# Side-chain chemistry at a minibinder interface with RimM

The site considered here on RimM, a ribosome maturation factor from Pseudomonadota, mixes nonpolar patches with charged side chains and exposed backbone. A binder has to cover the nonpolar surface without leaving the polar groups beside it short of partners. All structures and outcomes below are computed, with binding judged from predicted complexes and never measured.

Target sequence: MNKKIPIAKVISAFGIKGEVKLAVYSKEPQKIEKYQLFYASGDLLKLKFSNKNKTVIGSANGDPMMIAKIDGVDDRNKAEELRGIEIFTERDNFSKTKKNEFYYVDLVGLDVLNMNSQKIGKVINVYDYGAGGVIEVEFLLETLPKDYQRIENFPFKNAIFPEVNLAENFIMIDLLEGLLL

Starting binder, 65 residues: MNNIFKEDSLGSLILWAFLRSQRGKRSFEEYLESALKKFGGKLSEEDKKYEQFFAEKYKEQKKNQ

Computed backbone of the complex, before any changes:
Amino acid sequence: MNKKIPIAKVISAFGIKGEVKLAVYSKEPQKIEKYQLFYASGDLLKLKFSNKNKTVIGSANGDPMMIAKIDGVDDRNKAEELRGIEIFTERDNFSKTKKNEFYYVDLVGLDVLNMNSQKIGKVINVYDYGAGGVIEVEFLLETLPKDYQRIENFPFKNAIFPEVNLAENFIMIDLLEGLLL
Amino acid sequence: MNNIFKEDSLGSLILWAFLRSQRGKRSFEEYLESALKKFGGKLSEEDKKYEQFFAEKYKEQKKNQ
Repeated sequence: MNKKIPIAKVISAFGIKGEVKLAVYSKEPQKIEKYQLFYASGDLLKLKFSNKNKTVIGSANGDPMMIAKIDGVDDRNKAEELRGIEIFTERDNFSKTKKNEFYYVDLVGLDVLNMNSQKIGKVINVYDYGAGGVIEVEFLLETLPKDYQRIENFPFKNAIFPEVNLAENFIMIDLLEGLLL
Repeated sequence: MNNIFKEDSLGSLILWAFLRSQRGKRSFEEYLESALKKFGGKLSEEDKKYEQFFAEKYKEQKKNQ
């Protein structure tokens, strides 16, 4: 089962009562308080956000930061032991998306098919700095299209990616002439 | 990592143009103009702020060369 995915990272201890500063991998970080959360070991993790009105207190590499109290972490020494750990959740906790909206975790690892349904690559990463996304594809072709490198970035546009099929684990690409001039 | 990723945002063209300019032969502005011509669209005021951000980053990189 690959249902558990990282949702937050402990950045540092906060204060002396065992609170931690978290970078939350979500644009709606408050929602994770209601999720079933796990340590990397698979053990259950319970937290409550303790910053005023549960508002974002800053960001780390584009991820909202929050202050949290984790059950069983009652002093600064214990909180400092957690620096750098990731917190995991089940994929099923994510909100249902609209038709043209996808979670990043659902796109990474998709097979990339050409318009003839032949596998020609894989999605290896996605990038989004707040206004729109770019899909990074690693091509598995022996011979690459003209002006293409083994790893290429594409804007996430319907004209380039006319079909995303999560159930069958593929994304279709239309390799438009002249895109990468 | 767990953010929602929308298809057909004009911001995707802006981000792509910036990334492409880091290793291609054209400037950020040239790649963005080409992408807008190919895929159509007019930048909203919000898109223009995003474009300005990357245009400034591109200029900063050229100054540090």

The binder begins with a short strand and loop, followed by three helices. Each mutant is built on the running best and compared with it.

## The helical face

The first mutant carries L19S, and the modelled interaction gets weaker. Binder Leu19, in the first helix, packs against target Val134. Serine gives this up for a hydrogen bond to target Asn153, which binder Trp16 no longer packs against. A small hydroxyl side chain is probably a poor substitute for nonpolar bulk here, and leucine stays.

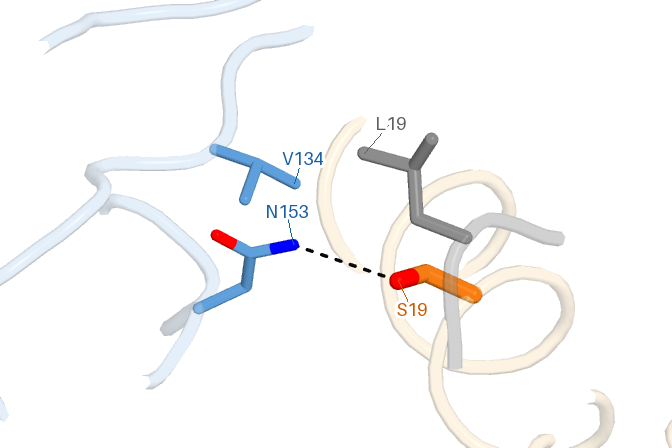
L19S beside target Val134 and Asn153, with the old side chain in gray, the new one in orange and target residues in blue. These views use one predicted model apiece and draw its polar contacts as dashes; the description keeps to bonds found in a majority of the models.

With Y50M, in the third helix, the modelled interaction is essentially unchanged. The binder's tyrosine rests on target Tyr129 and Ala131, whereas methionine only grazes them. This contact appears to contribute little, and the replacement is not kept.

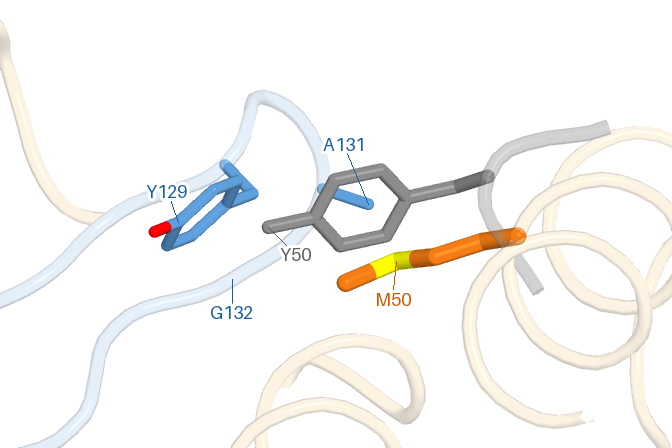
Y50M with target Tyr129, Ala131 and Gly132.

Combining S12K and W16K makes the modelled interaction much weaker. Binder Ser12 lies against target Gly132, Gly133 and Pro155, while Trp16 covers Asn153, Phe154, Pro155 and Leu180 and hydrogen-bonds to the Asn153 backbone. The mutant cannot be placed reliably on the target. Long, charged side chains plausibly disrupt this close, largely nonpolar fit, though the two effects cannot be separated.

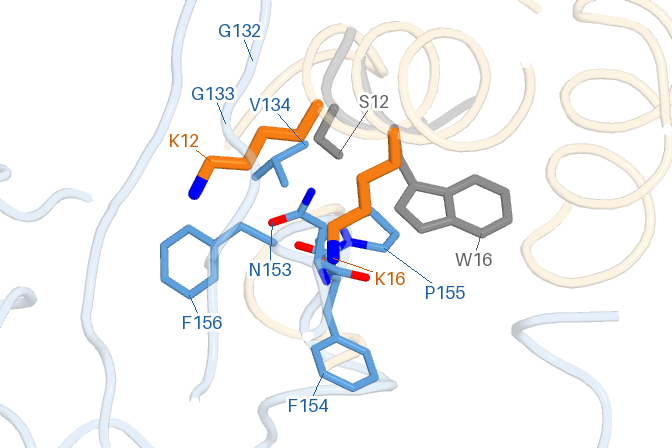
S12K and W16K laid onto the earlier design's pose, with target Gly132 to Val134 and Asn153 to Phe156.

R23Y strengthens the modelled interaction. Binder Arg23, further along the first helix, forms a hydrogen bond with target Gln149 and a salt bridge with Glu152. Tyrosine packs against both and hydrogen-bonds to Glu152 and the Asn153 backbone, while binder Leu19 gains contact with target Tyr127. A ring tipped with a hydroxyl seems to suit this polar patch because it supplies packing as well as hydrogen bonds. This mutant becomes the running best.

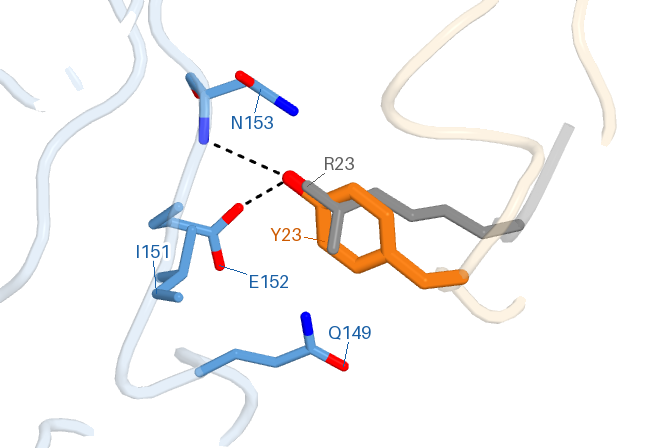
R23Y with target Gln149, Ile151, Glu152 and Asn153.

## The N-terminal strand and its surroundings

E7M leaves the modelled interaction about where it was. In the loop after the binder's strand, methionine preserves the backbone pairing with target Asn100 and the packing on Phe156 and Asn158. It loses a hydrogen bond to Asn158 but adds contact with Lys157. The charge therefore looks dispensable, although with no gain the glutamate stays.

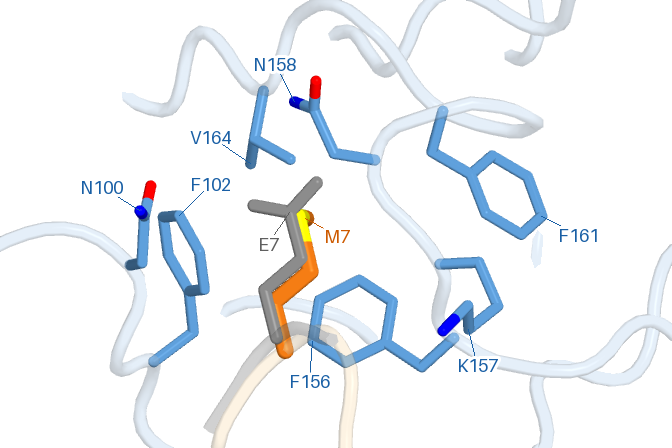
E7M with target Asn100, Phe102, Phe156 to Asn158, Phe161 and Val164.

The next mutant pairs N2D with F5Y, and the modelled interaction gets neither stronger nor weaker. Binder Asn2 contacts target Pro6 and Phe94, while aspartate makes only glancing contacts elsewhere. Binder Phe5 pairs with the target Phe102 backbone and fills a pocket lined by Tyr104, Leu107, Val126 and Phe156, but tyrosine contacts Glu101 instead. New hydrogen bonds from binder Met1 to target Tyr25 and from Asn3 to Glu101 suggest a compensating rearrangement. Neither replacement is retained.

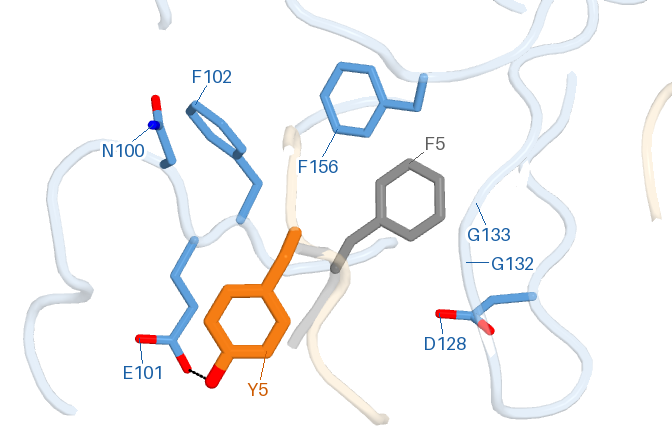
F5Y with target Asn100 to Phe102, Asp128, Gly132, Gly133 and Phe156.

I4T also makes no appreciable difference to the modelled interaction. The binder's isoleucine lies against target Glu101 and Tyr103, and threonine against Phe102 and Tyr103. Both are beta-branched residues suited to strands, which may explain the tolerance. The running best keeps isoleucine.

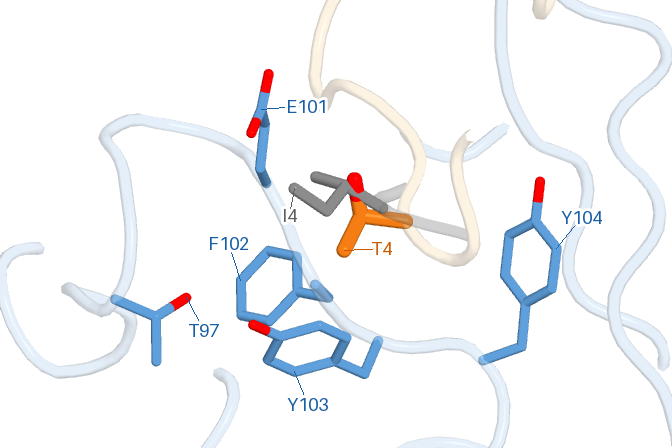
I4T with target Thr97 and Glu101 to Tyr104.

## Helix ends and terminal contacts

When Y23R is combined with K38A, the modelled interaction gets weaker. Arginine restores the salt bridge to target Glu152 but lacks tyrosine's hydrogen bond to the Asn153 backbone. In the binder's second helix, Lys38 hydrogen-bonds to the backbone of target Leu176, Glu177 and Leu179, which alanine's methyl group cannot do. The earlier gain from R23Y suggests that reversing it accounts for at least part of the loss, leaving lysine's share uncertain. Both replacements are dropped.

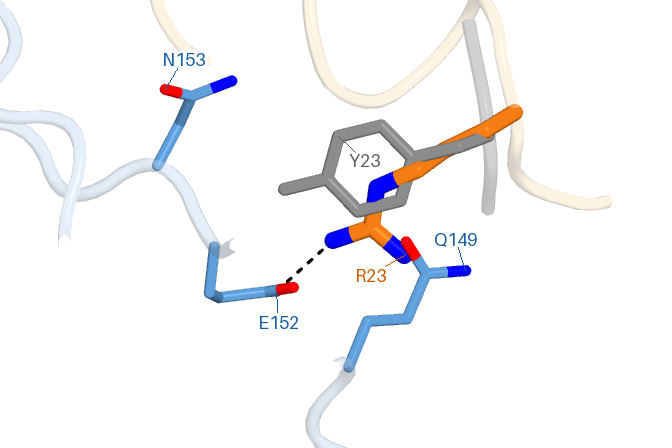
Y23R with target Gln149, Glu152 and Asn153.

N2H together with E7D yields a stronger modelled interaction. Where binder Asn2 contacted target Pro6 and Phe94, histidine packs on Tyr25 and Tyr104, pairs with their backbones and hydrogen-bonds to Asp63. The backbone partner of binder position 7 changes from target Asn100 to Asn158, and binder Met1 gains packing on Phe94 and Tyr103. Since Tyr104 originally paired with binder Asn3, the strand appears to have slid by one residue. Neither replacement can be credited alone, and both enter the running best.

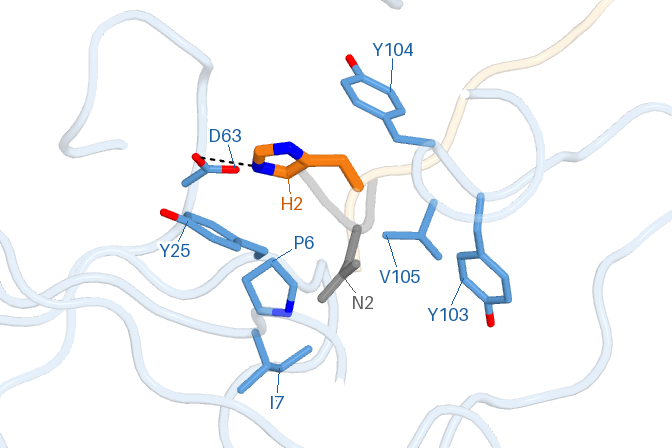
N2H with target Pro6, Ile7, Tyr25, Asp63 and Tyr103 to Val105.

## The first helix and neighbouring positions

The modelled interaction weakens in the mutant carrying L15F and W16F. Binder Leu15 packs on target Tyr127, Asp128, Tyr129 and Val134, of which phenylalanine keeps only Tyr129 and Val134. At position 16, phenylalanine lacks the indole NH, and both the hydrogen bond to the target Asn153 backbone and the packing on Phe154 disappear. Binder Leu19 also loses Tyr127 and Val134, suggesting that the helix sits less snugly. The running best is unchanged.

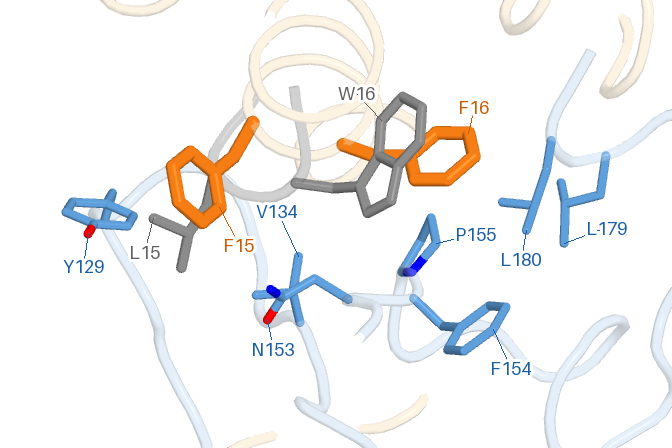
L15F and W16F with target Tyr129, Val134, Asn153 to Pro155, Leu179 and Leu180.

W16Y with Y31L likewise gives a weaker modelled interaction. Binder Tyr16 hydrogen-bonds to the backbone of target Leu179 in place of Asn153 and loses contact with Phe154. In the second helix, Leu31 packs on target Leu181, where tyrosine only brushed Leu180. Binder Leu19 again loses Tyr127 and Val134, so poorer seating of the first helix may outweigh the new contacts. The pair is discarded.

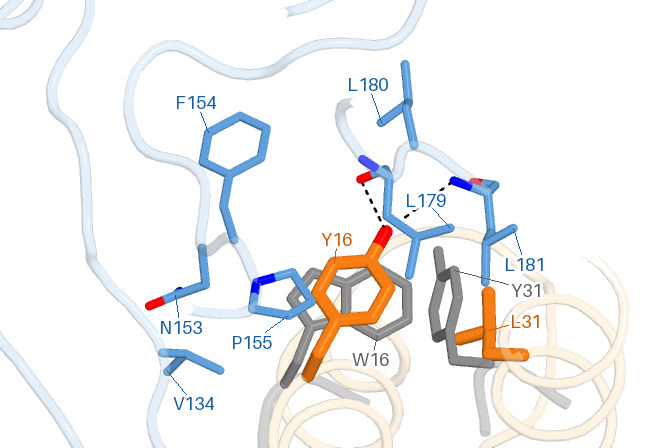
W16Y and Y31L with target Val134, Asn153 to Pro155 and Leu179 to Leu181.

With D8E and L15Y, the modelled interaction gets much weaker. Binder Asp8, in the loop before the first helix, hydrogen-bonds to target Lys157 and Asn158, whereas the longer glutamate finds no lasting partner. Tyr15 touches the same target residues as leucine, but binder His2 loses its pairing with target Tyr104. Disturbed anchoring of the N-terminal segment may contribute, although the contacts do not fully explain so large a loss. Neither replacement is kept.

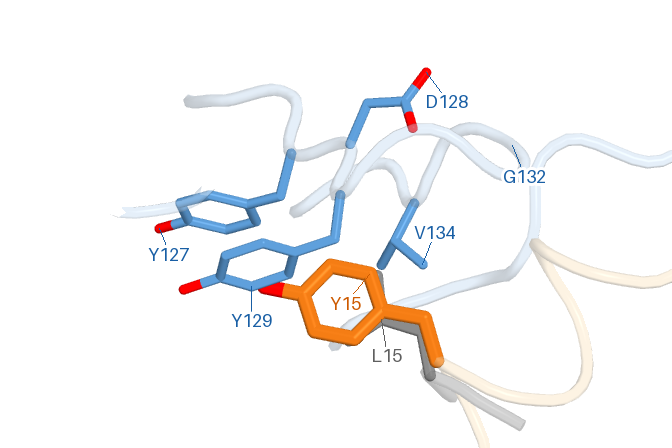
L15Y with target Tyr127 to Tyr129, Gly132 and Val134.

The mutant with W16L and R20Y shows a weaker modelled interaction. Binder Leu16 still packs on target Asn153, Phe154 and Pro155 but cannot supply tryptophan's hydrogen bond. Binder Arg20 forms a salt bridge with target Glu152, which tyrosine trades for packing on Leu181 and a hydrogen bond to the Asn153 backbone. Binder Tyr23 loses its own bonds to Glu152 and Asn153, perhaps displaced by the new ring. Trp16 and Arg20 remain.

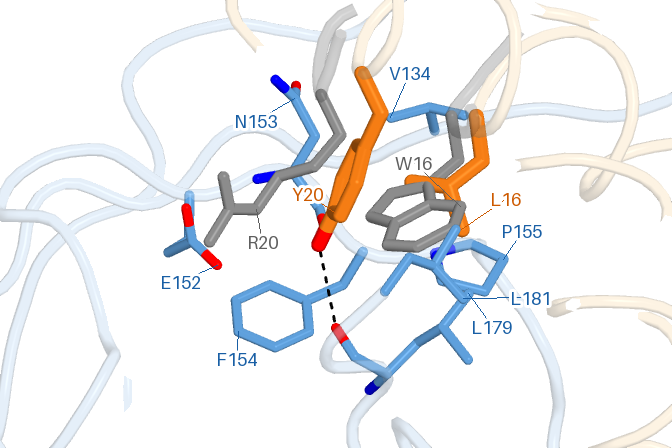
W16L and R20Y with target Val134, Glu152 to Pro155, Leu179 and Leu181.

L19D makes the modelled interaction far weaker. Binder Leu19 now packs on target Tyr127, Val134 and Asn153, while aspartate offers only a hydrogen bond to Asn153. As with serine, a polar contact seems unable to replace the packing, and a charge beside this nonpolar patch probably adds a desolvation cost. Leucine is retained.

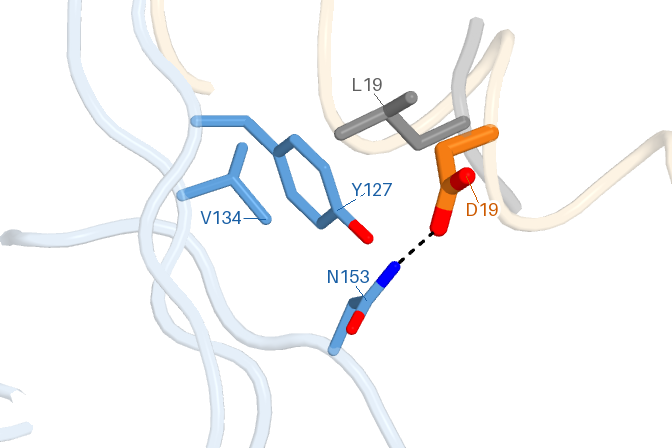
L19D with target Tyr127, Val134 and Asn153.

## The loop and N-terminal segment

D8A and L15Q together weaken the modelled interaction. Binder Ala8 loses aspartate's contacts with target Lys157 and Asn158. Gln15 hydrogen-bonds to the target Tyr129 backbone and still touches Val134, but gives up packing on Tyr127, Asp128 and Tyr129. Binder Lys6 also leaves target Phe161 and Val164. A looser loop, reduced helix packing or both could be responsible, and the mutant is set aside.

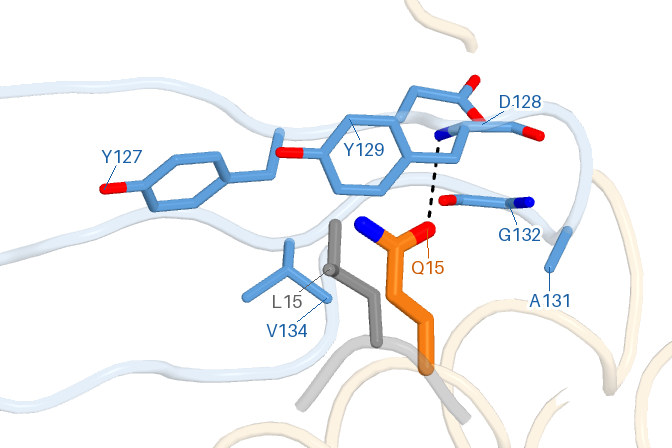
L15Q with target Tyr127 to Tyr129, Ala131, Gly132 and Val134.

With H2N and F5K, the modelled interaction gets stronger. Binder Asn2 keeps the backbone pairing and packing with target Tyr104 but loses histidine's contacts with Tyr25 and Asp63. Binder Phe5 now touches only target Glu101, as does the lysine replacing it. A positive charge may suit this acidic neighbour better than a phenyl ring, though no salt bridge is seen and neither replacement is tested alone. Binder Lys38 also gains hydrogen bonds to the backbone of target Leu176 and Leu179. Both replacements are carried forward.

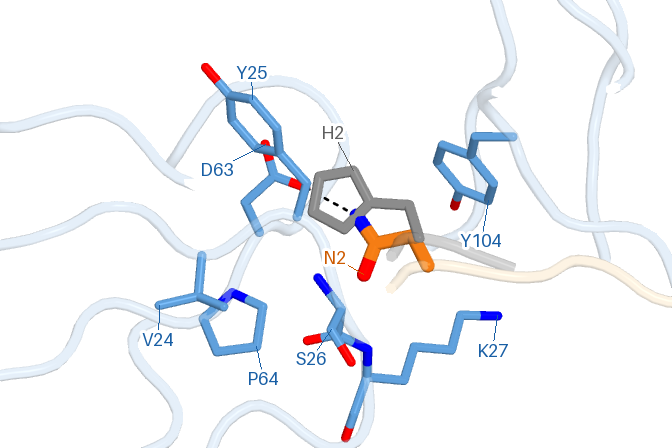
H2N with target Val24 to Lys27, Asp63, Pro64 and Tyr104.

## The complete interface

This last mutant is the best overall, with a confidently predicted interface and a modelled interaction far stronger than at the start. Because position 2 has returned to asparagine, its net replacements are F5K, E7D and R23Y.

Final binder: MNNIKKDDSLGSLILWAFLRSQYGKRSFEEYLESALKKFGGKLSEEDKKYEQFFAEKYKEQKKNQ

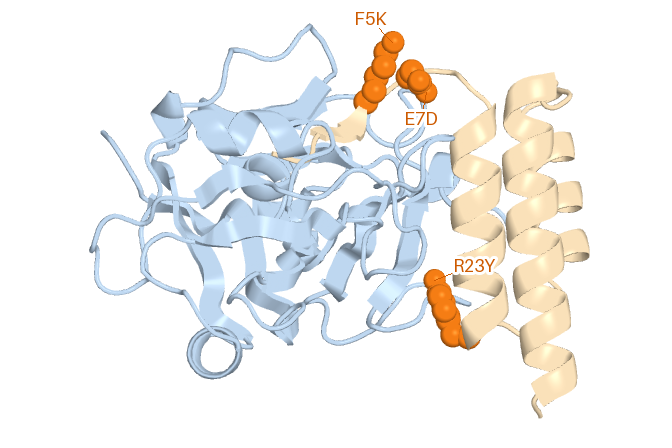
The whole final complex, with the target in pale blue, the binder in pale orange and side chains that differ from the start as orange spheres.

The predictions favor a binder whose N-terminal segment pairs with the backbone of target Asn100, Phe102 and Tyr104. In the final arrangement, binder Ile4 takes over the nonpolar pocket first held by Phe5, and lysine fits at position 5 beside target Glu101. Side-chain tolerance along this strand probably depends on its register. Binder Asp8 beside target Asn158 and Lys38 beside the target's C-terminal backbone look worth keeping, although neither is changed alone.

On the first helix, the clearest predicted preferences are nonpolar bulk at binder position 19, against target Tyr127 and Val134, and tyrosine at 23, against Gln149, Glu152 and Asn153. Evidence from paired replacements also favors small Ser12, aliphatic Leu15, Arg20 near target Glu152, and Trp16, which combines broad packing with a hydrogen bond to the target backbone. The predictions argue against placing charges on the helix's nonpolar face, or trading its packing for an isolated hydrogen bond.